# Reshaping a Minibinder Against a Minor Tail Protein, One Substitution at a Time

The target is a minor tail protein; the sequence shown may be one domain of it.

Target sequence: MAATNADKIEIAEFIASRGDKITAHEGDPGTNGANQIGSSSGNTTWGAGVIVGNDAVVTGSPIPFSIPAGKTVSHFGVWNGATFRRGYALDASITVGSTGPAPVDITPKIKYTG

Starting binder sequence: MKIYKVKEPLGRIETVRVVKEEDKGDYYDLDVEVIDKNGNVLIKQKMIQEKKKKGELKLPSEYKYTILEVIKD

The predicted pose of the binder on its target:
């Protein structure tokens, strides 16, 4: 790892700046936003980048989703308007039971390791 | 099984049942269920409880819940 912490933060913040719309997914969004649960989205407010261990991390404000019964949220997608940017796996999947729908909050994080 | 009444940062009050607890030294890894008033499972998710912060539970994303009440220990 050769990048300075300042450079890592600037890069992570640039990555976050590429879009603030968040979607919930039941599988890997791929390169086109696949596996979205429903059609709902929320716009996160990205915070300042911070160093956590060897990574620069930018955390967005939590986004609530009403997730249907029986669905498992495994990923989130990041969009700029209608343009898909990238997907991320959640640190741990969240499963909604058979009596749903239930509220699931997604706290998006962008990590850049260098 | 432990059962907590909790409040999450967006203001919802939830009942959380711990179905598995794994001691990791400074914290517990928890398998939890959010349940309704009849005991039906609404959500299955992972949580973490730091041993030094007994009044809190959190998601792995650091989304912190405040424990309002210990319903069952």
């Amino acid at each position: 790892m050769a990048a300075t912490n300042a450079d890592k933060i600037e890069i992570a913040e640039f990555i976050a700046s590429r879009g603030d719309k968040i979607t919930a997914h039941e599988g890997d969004p791929g390169t086109n936003g696949a596996n979205q649960i429903g059609s709902s989205s929320g716009n996160t407010t990205w915070g300042a980048g911070v160093i956590v261990g060897n990574d620069a991390v930018v955390t967005g404000s939590p986004i609530p989703f009403s997730i249907p019964a029986g669905k498992t949220v495994s990923h989130f997608g990041v969009w700029n308007g209608a343009t898909f940017r990238r997907g991320y796996a959640l640190d741990a999947s969240i499963t909604v039971g058979s009596t749903g729908p239930a509220p699931v909050d997604i706290t998006p994080k962008i990590k850049y390791t260098g | 099984m432990k059962i907590y009444k909790v409040k999450e940062p967006l203001g919802r009050i939830e009942t959380v049942r711990v179905v598995k607890e794994e001691d990791k030294g400074d914290y517990y890894d928890l398998d939890v269920e959010v349940i309704d008033k009849n005991g039906n499972v609404l959500i299955k998710q992972k949580m973490i409880q730091e041993k030094k912060k007994k009044g809190e539970l959190k998601l792995p994303s650091e989304y912190k819940y405040t424990i309002l009440e210990v319903i069952k220990d």

The complexes described here were computed, not measured: binding effects were judged from predicted structures and from how favorable their interfaces looked to the model.

## Glu62Gly

Each variant is compared with the parent, the best design so far, which at this point was the starting binder. Its Glu62 sat on the sixth strand and made only marginal contact with the target's Lys109. The substitution replaced this acidic side chain with a lone hydrogen.

For the Glu62Gly variant, the predicted binding affinity declined sharply, and the parent was kept. The modeled complex was too uncertain for any new contacts to be read from it. A likely reason is the loss of a negative charge near a positively charged lysine, perhaps worsened by glycine's flexibility within a strand.

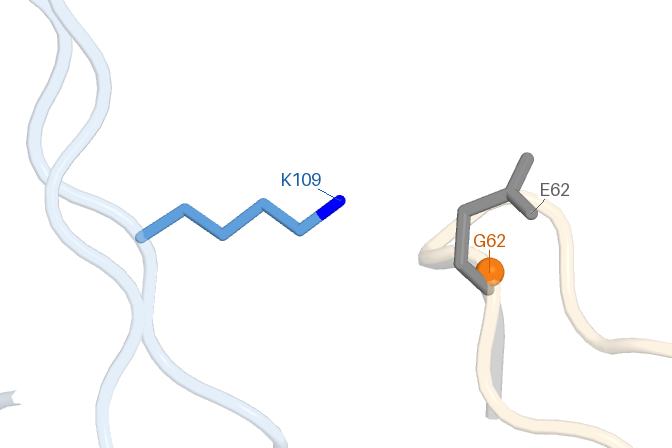
Glu62Gly laid onto the parent's pose, with the old side chain in gray, the new residue in orange and the target's Lys109 in blue. Here and below, any dashes link polar atoms that lie close in one sampled model; the text counts only contacts that most of the models share.

## Leu10Tyr

Leu10 lay in a binder loop, where its greasy side chain rested against two target prolines, Pro62 and Pro64. Tyrosine is also able to pack on proline, but it is larger and carries a polar hydroxyl.

When Leu10Tyr was modeled, the complex with the target was predicted to be destabilized, so Leu10 stayed in the parent. No dependable placement emerged for the new ring. The bulkier side chain may simply have fitted this spot less well than the compact leucine.

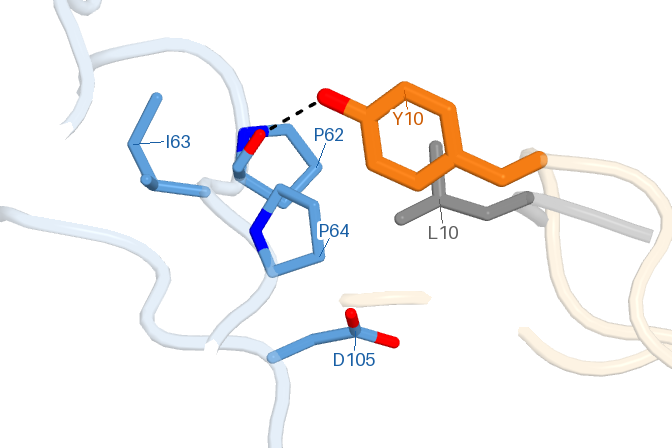
Close-up of Leu10Tyr with the target's Pro62, Ile63, Pro64 and Asp105.

## Glu62Asn

This variant returned to position 62, where the parent's glutamate lightly touched the target's Lys109. Asparagine keeps a polar side chain of moderate size but has no charge.

Let's talk about Glu62Asn. It was predicted to hurt binding to the target, though less severely than glycine at the same position, and the parent was unchanged. The model did not settle on a complex whose contacts could be trusted. As with glycine, the missing negative charge opposite Lys109 is a plausible cause.

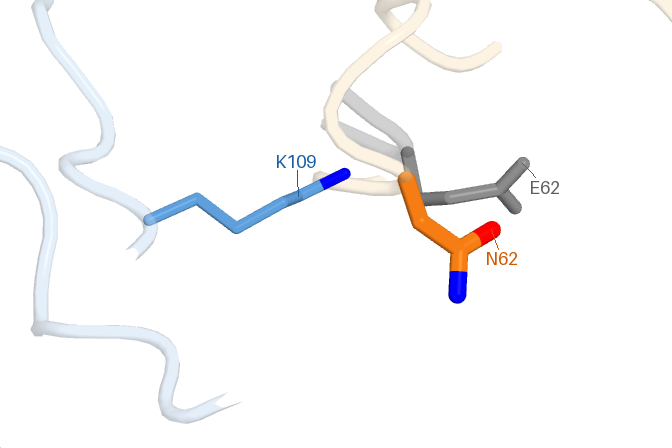
Close-up of Glu62Asn with the target's Lys109.

## Leu42Gln

Leu42 belonged to the binder's fourth strand, and its backbone was hydrogen-bonded to the backbone of the target's Gly97. Glutamine could in principle keep that bond, since the substitution alters only the side chain, exchanging a hydrophobic group for a polar one.

Predicted binding affinity following Leu42Gln turned out much lower, and the parent kept its leucine. The new interface could not be read with confidence. The backbone bond alone does not explain so large a loss; the inference is that this position favors a hydrophobic side chain.

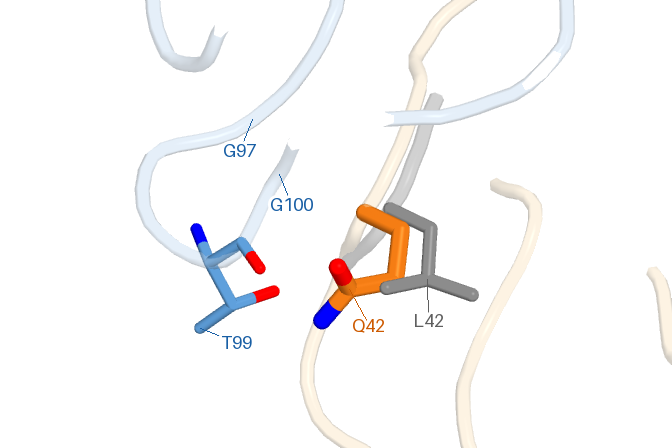
Leu42Gln laid onto the parent's pose, with the target's Gly97, Thr99 and Gly100.

## Gln45Val

Gln45, also on the fourth strand, packed its side chain against the target's Ile94. Valine is more hydrophobic, which might seem to suit an isoleucine neighbor, but it is also shorter and has no amide group.

For the Gln45Val variant, the predicted binding affinity declined by a large margin, and the substitution was not carried forward. No reliable contacts were available for the valine. Its shorter reach may have cost some of the packing on Ile94, a reminder that matching hydrophobicity does not replace matching size.

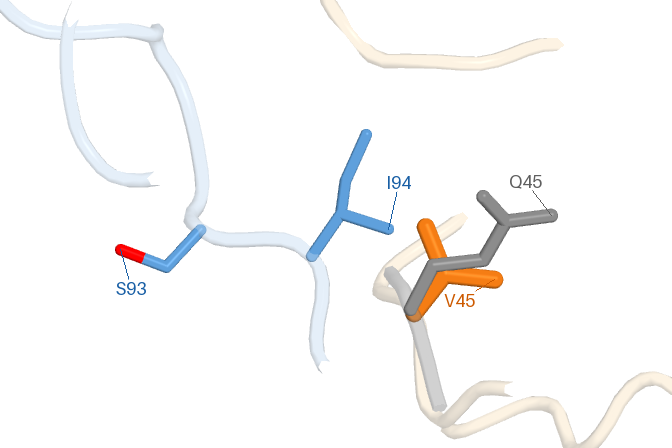
Gln45Val laid onto the parent's pose, with the target's Ser93 and Ile94.

## Asn40Gln

Asn40 occupied a loop and packed against the target's Thr99. Glutamine carries the same amide group on a side chain one carbon longer, so the variant changed length while preserving chemistry.

When Asn40Gln was modeled, the complex was predicted to be destabilized, and Asn40 remained in the parent. The new side chain's position was not well determined. Because the functional group was the same, the added length is the natural suspect: there may be little spare room beside Thr99.

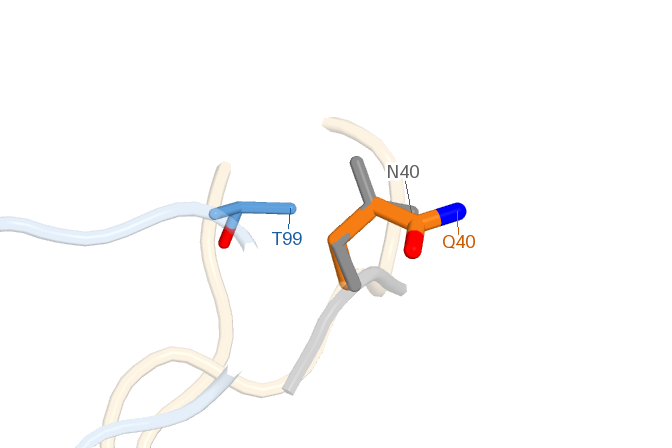
Close-up of Asn40Gln with the target's Thr99.

## Arg12Val

Arg12, on the second strand, did two jobs in the parent. It packed against the target's Pro103, and its positive charge formed a salt bridge with the target's Asp105. Valine could offer some hydrophobic contact but no charge.

Let's talk about Arg12Val. It was predicted to hurt binding to the target badly, and the parent retained its arginine. The variant's complex was too poorly defined to show what valine touched. Loss of the charge partner for Asp105 is the simplest explanation.

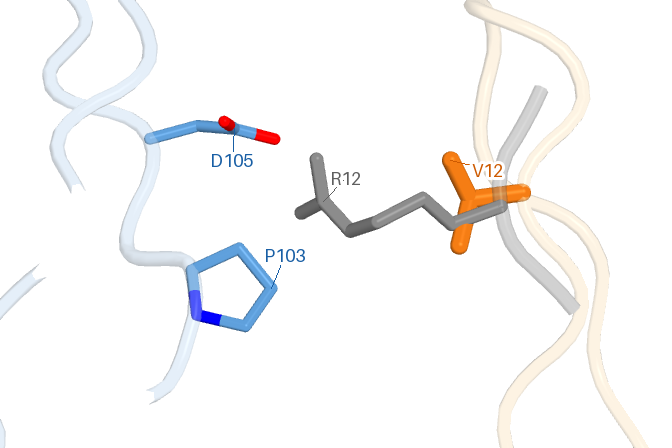
Arg12Val laid onto the parent's pose, with the target's Pro103 and Asp105.

## Ser61Trp

Ser61 sat in a loop, where its backbone, rather than its side chain, hydrogen-bonded to the target's Lys109. Tryptophan placed a very large aromatic group at a position that had held one of the smallest side chains.

Predicted binding affinity following Ser61Trp turned out lower, and the parent was kept. The model gave no firm arrangement for the new ring. Its bulk may have disturbed the close approach that the backbone bond to Lys109 requires.

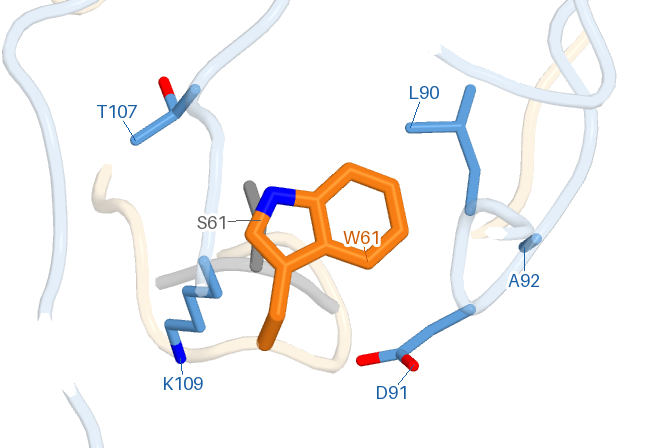
Close-up of Ser61Trp with the target's Leu90, Asp91, Ala92, Thr107 and Lys109.

## Val41Ala

Val41 lay in the loop leading into the fourth strand. In the parent it made only faint contact with the target's Gly97, Ser98 and Thr99. Alanine is likewise hydrophobic but smaller.

For the Val41Ala variant, the predicted binding affinity declined strongly, so Val41 stayed. No trustworthy interface was available for comparison. The parent's faint contacts do not account for a drop of this size. Valine's extra bulk may matter to the binder's own shape, but the prediction does not establish that.

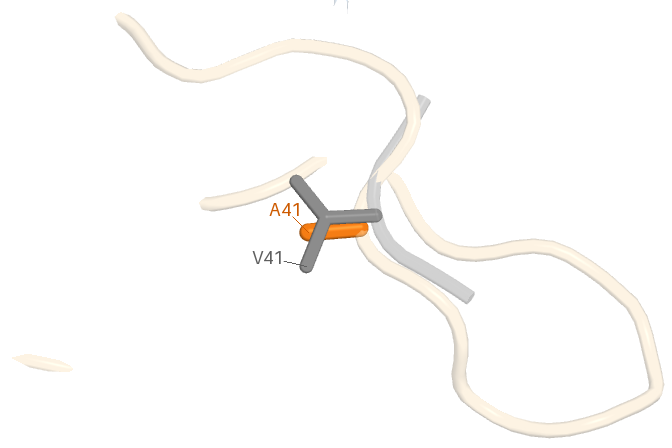
Val41Ala laid onto the parent's pose, with no target residue close enough to be drawn.

## Glu62His

Position 62 was varied again, with the parent's glutamate still making its slight contact with the target's Lys109. Histidine introduced an aromatic ring that is neutral or positively charged, depending on its surroundings.

When Glu62His was modeled, the complex with the target was predicted to be destabilized, and the parent went forward unaltered. Contacts for the histidine could not be assigned with confidence. Glycine, asparagine and histidine differ widely in size and shape, but all three lack glutamate's negative charge, which fits the idea that acidity is useful near Lys109.

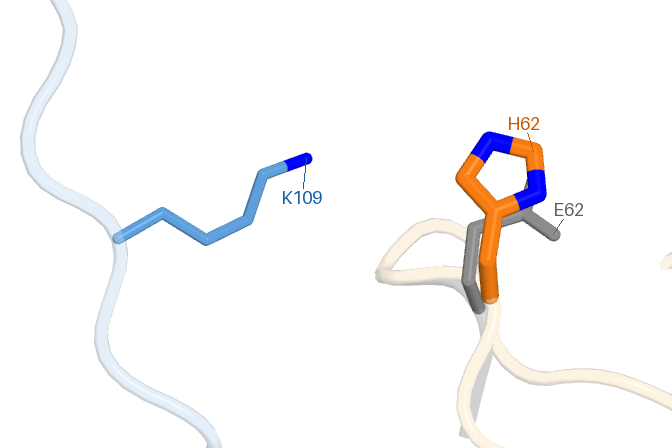
Close-up of Glu62His with the target's Lys109.

## Ser61Arg

Here the loop serine, whose backbone hydrogen-bonded to the target's Lys109, was replaced by arginine. The new side chain was long and positively charged, with the target's Asp91 in the neighborhood as well as Lys109.

Let's talk about Ser61Arg. It was predicted to hurt binding to the target, and Ser61 was retained. The resulting complex was not defined well enough to reveal new partners. Arginine and tryptophan share little except size, so crowding is an explanation that covers both; repulsion from Lys109 could have added to it here.

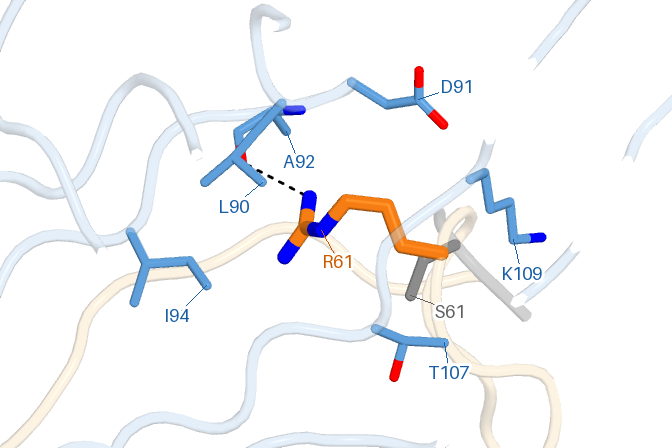
Close-up of Ser61Arg with the target's Leu90, Asp91, Ala92, Ile94, Thr107 and Lys109.

## Lys46Ser

Lys46, near the end of the fourth strand's contact region, packed against the target's Ala92. Although lysine is charged at its tip, most of its length is a hydrocarbon chain. Serine is short and polar.

Predicted binding affinity following Lys46Ser turned out far lower, and the parent kept its lysine. The model offered no dependable view of the serine's surroundings. The likely loss is the hydrocarbon surface that lay against Ala92, which serine is too small to replace.

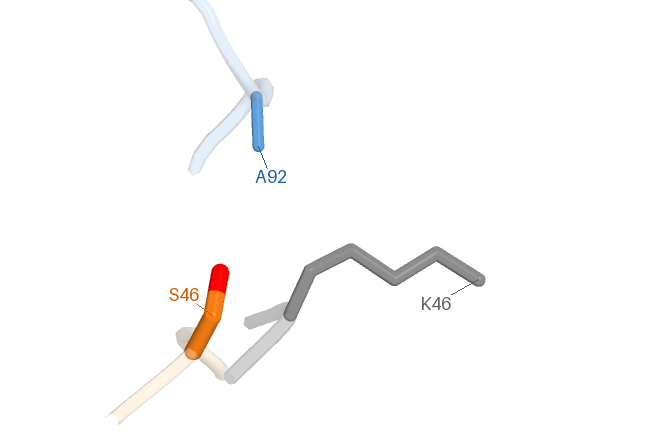
Close-up of Lys46Ser with the target's Ala92.

## Arg12Ala

This variant removed most of the arginine side chain that, in the parent, packed against the target's Pro103 and formed a salt bridge with Asp105. Alanine left only a single methyl group.

For the Arg12Ala variant, the predicted binding affinity declined steeply, and the arginine was kept. No reliable set of contacts could be described. The result matches that of valine at the same position: neither residue can supply the positive charge that Asp105 met in the parent.

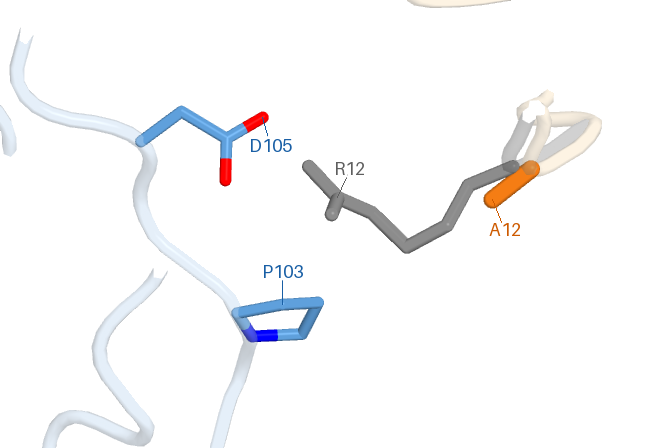
Arg12Ala laid onto the parent's pose, with the target's Pro103 and Asp105.

## Lys44Tyr

Lys44 sat in the middle of the fourth strand, its backbone hydrogen-bonded to the backbone of the target's Thr95. Its side chain made no notable contact. Tyrosine replaced that flexible, charged chain with a broad aromatic ring.

When Lys44Tyr was modeled, the complex with the target was predicted to be greatly stabilized, and Tyr44 entered the parent for the variants that follow. The backbone bond to Thr95 was preserved, and the side chain now packed on Thr95 too. The inference is that the ring added contact surface without disturbing the strand pairing.

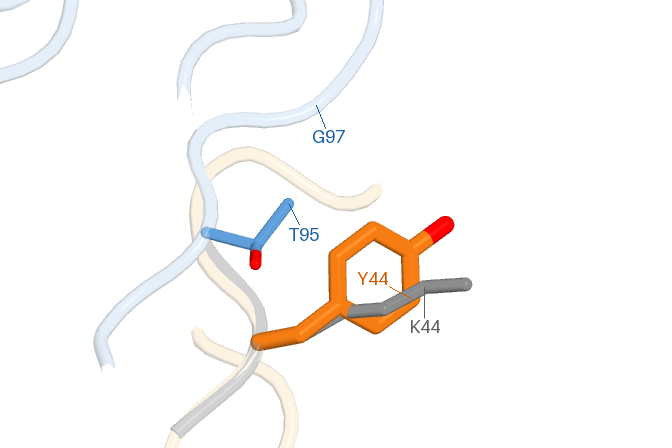
Close-up of Lys44Tyr with the target's Thr95 and Gly97.

## Asn40Phe

With Tyr44 in place, position 40 was revisited. The parent's Asn40 still packed against the target's Thr99. Phenylalanine exchanged its small polar amide for a large hydrophobic ring.

Let's talk about Asn40Phe. It was predicted to hurt binding to the target, and the parent, with Asn40 and Tyr44, was kept. This time the contacts could be read: the phenylalanine only grazed Thr99. Like the longer glutamine, the larger ring seems not to have fitted as snugly as asparagine.

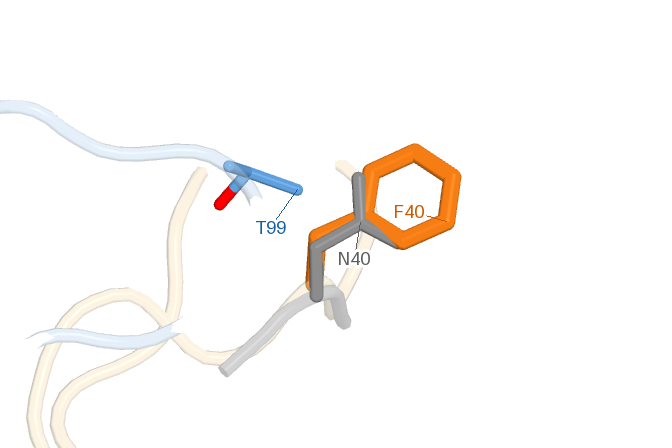
Close-up of Asn40Phe with the target's Thr99.

## Arg12Met

Arg12 continued to pack on the target's Pro103 and pair with Asp105. Methionine is a telling replacement because it is long and flexible, closer to arginine in reach than valine or alanine, yet uncharged.

Predicted binding affinity following Arg12Met turned out much lower, and the parent retained Arg12. The methionine's contacts could not be determined. Since a long hydrophobic chain fared no better in kind than the short ones, charge stands out as the feature all three replacements lacked.

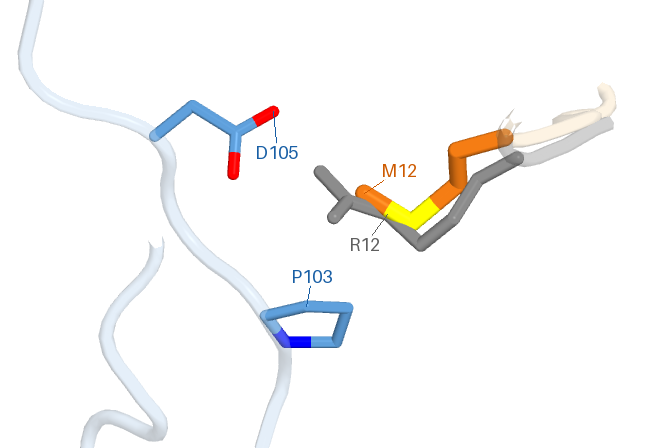
Arg12Met laid onto the parent's pose, with the target's Pro103 and Asp105.

## Glu8Thr

Glu8, on the binder's first strand, placed its negative charge close to the target's Asp105, which is also negative. Threonine is smaller and neutral, though still polar.

For the Glu8Thr variant, the predicted binding affinity improved by a large margin, and Thr8 joined Tyr44 in the parent. The threonine made only slight contact with Asp105, so the gain is unlikely to come from new packing. Relief of repulsion between two like charges is the more probable source.

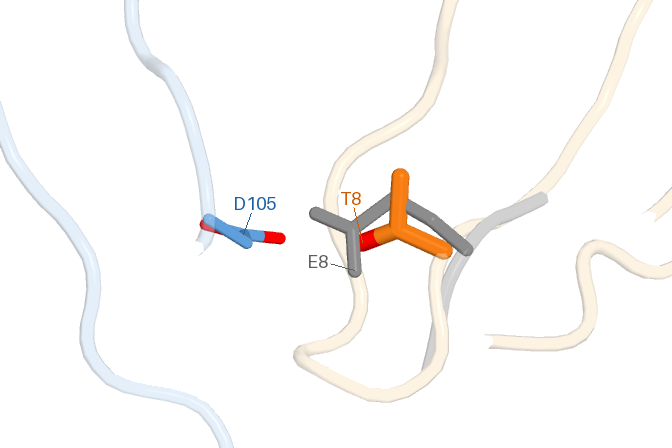
Close-up of Glu8Thr with the target's Asp105.

## Val34Thr

Val34 was on the third strand and had no steady contact with the target. Threonine is similar in shape to valine but replaces one methyl group with a hydroxyl.

When Val34Thr was modeled, the complex was predicted to be destabilized, and Val34 remained. The threonine likewise made no lasting contact with the target, so the interface does not explain the loss. The added polarity may have affected the binder's own packing, though this is only a possibility.

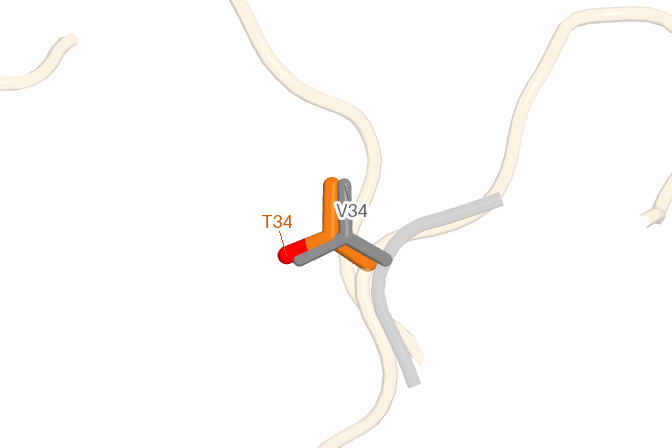
Close-up of Val34Thr, with no target residue close enough to be drawn.

## Tyr63Asp

Tyr63, on the sixth strand, packed against the target's Pro62 and Asp105 and also hydrogen-bonded to Asp105. Aspartate replaced the aromatic ring with a short, negatively charged side chain.

Let's talk about Tyr63Asp. It was not predicted to change binding to the target appreciably, and the parent kept its tyrosine. The contacts, however, did change: Asp63 packed on and hydrogen-bonded to the target's Thr107 instead. The new interactions may have roughly offset those that were lost.

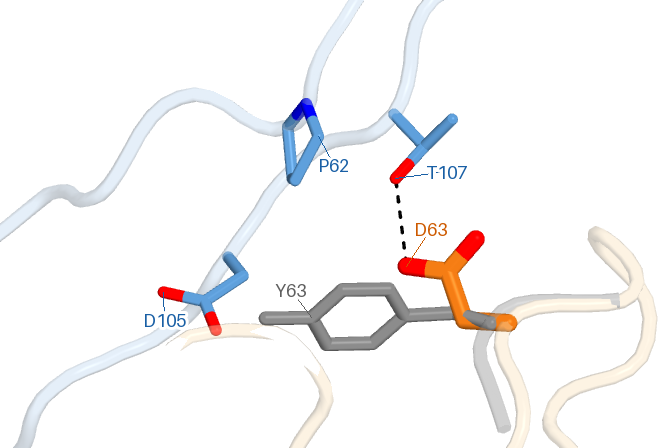
Close-up of Tyr63Asp with the target's Pro62, Asp105 and Thr107.

## The Final Design

The best design overall was the parent carrying Lys44Tyr and Glu8Thr, predicted to bind far better than the starting binder.

Final binder sequence: MKIYKVKTPLGRIETVRVVKEEDKGDYYDLDVEVIDKNGNVLIYQKMIQEKKKKGELKLPSEYKYTILEVIKD

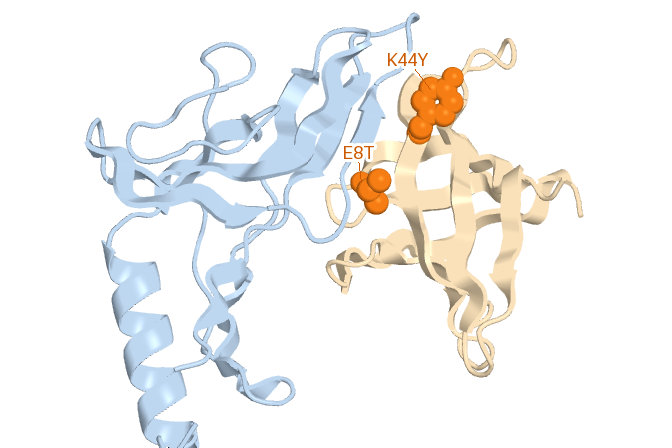
The whole final complex, with the target in pale blue, the binder in pale orange and the side chains that differ from the start shown as orange spheres.

## What This Target Wants from a Binder

The predictions favor a binder whose fourth strand lies along the target's 92–97 stretch. Backbone bonds from binder residues 42 and 44 to the target's Gly97 and Thr95 anchor the pairing, while the side chains refine it. Position 44 favors a tyrosine, which in the final model packs on both Thr95 and Gly97. Position 42 appears to need a hydrophobic residue such as leucine. Positions 45 and 46 favor the longer glutamine and lysine, which lie against the target's Ile94 and Ala92; the shorter replacements tried there were predicted to be much weaker.

Around the target's Asp105, charge matters most. Binder position 12 calls for arginine, since every uncharged replacement was predicted to be costly. Position 8 is better neutral than acidic. Near the target's Lys109, a glutamate at position 62 was favored over all three alternatives, though its contact is slight.

The loops favor restraint. Position 40 suits a compact asparagine beside Thr99, position 61 a small serine whose backbone can reach Lys109, and position 10 a leucine against Pro62 and Pro64. Larger side chains at these places were predicted to weaken binding. Position 63 is more forgiving, as tyrosine and aspartate scored about alike through different contacts.

Finally, valines 41 and 34 are best left alone, even though their contacts with the target do not explain why. Most of these substitutions were tried before Tyr44 and Thr8 were both present, so their effects in the final design remain an extrapolation.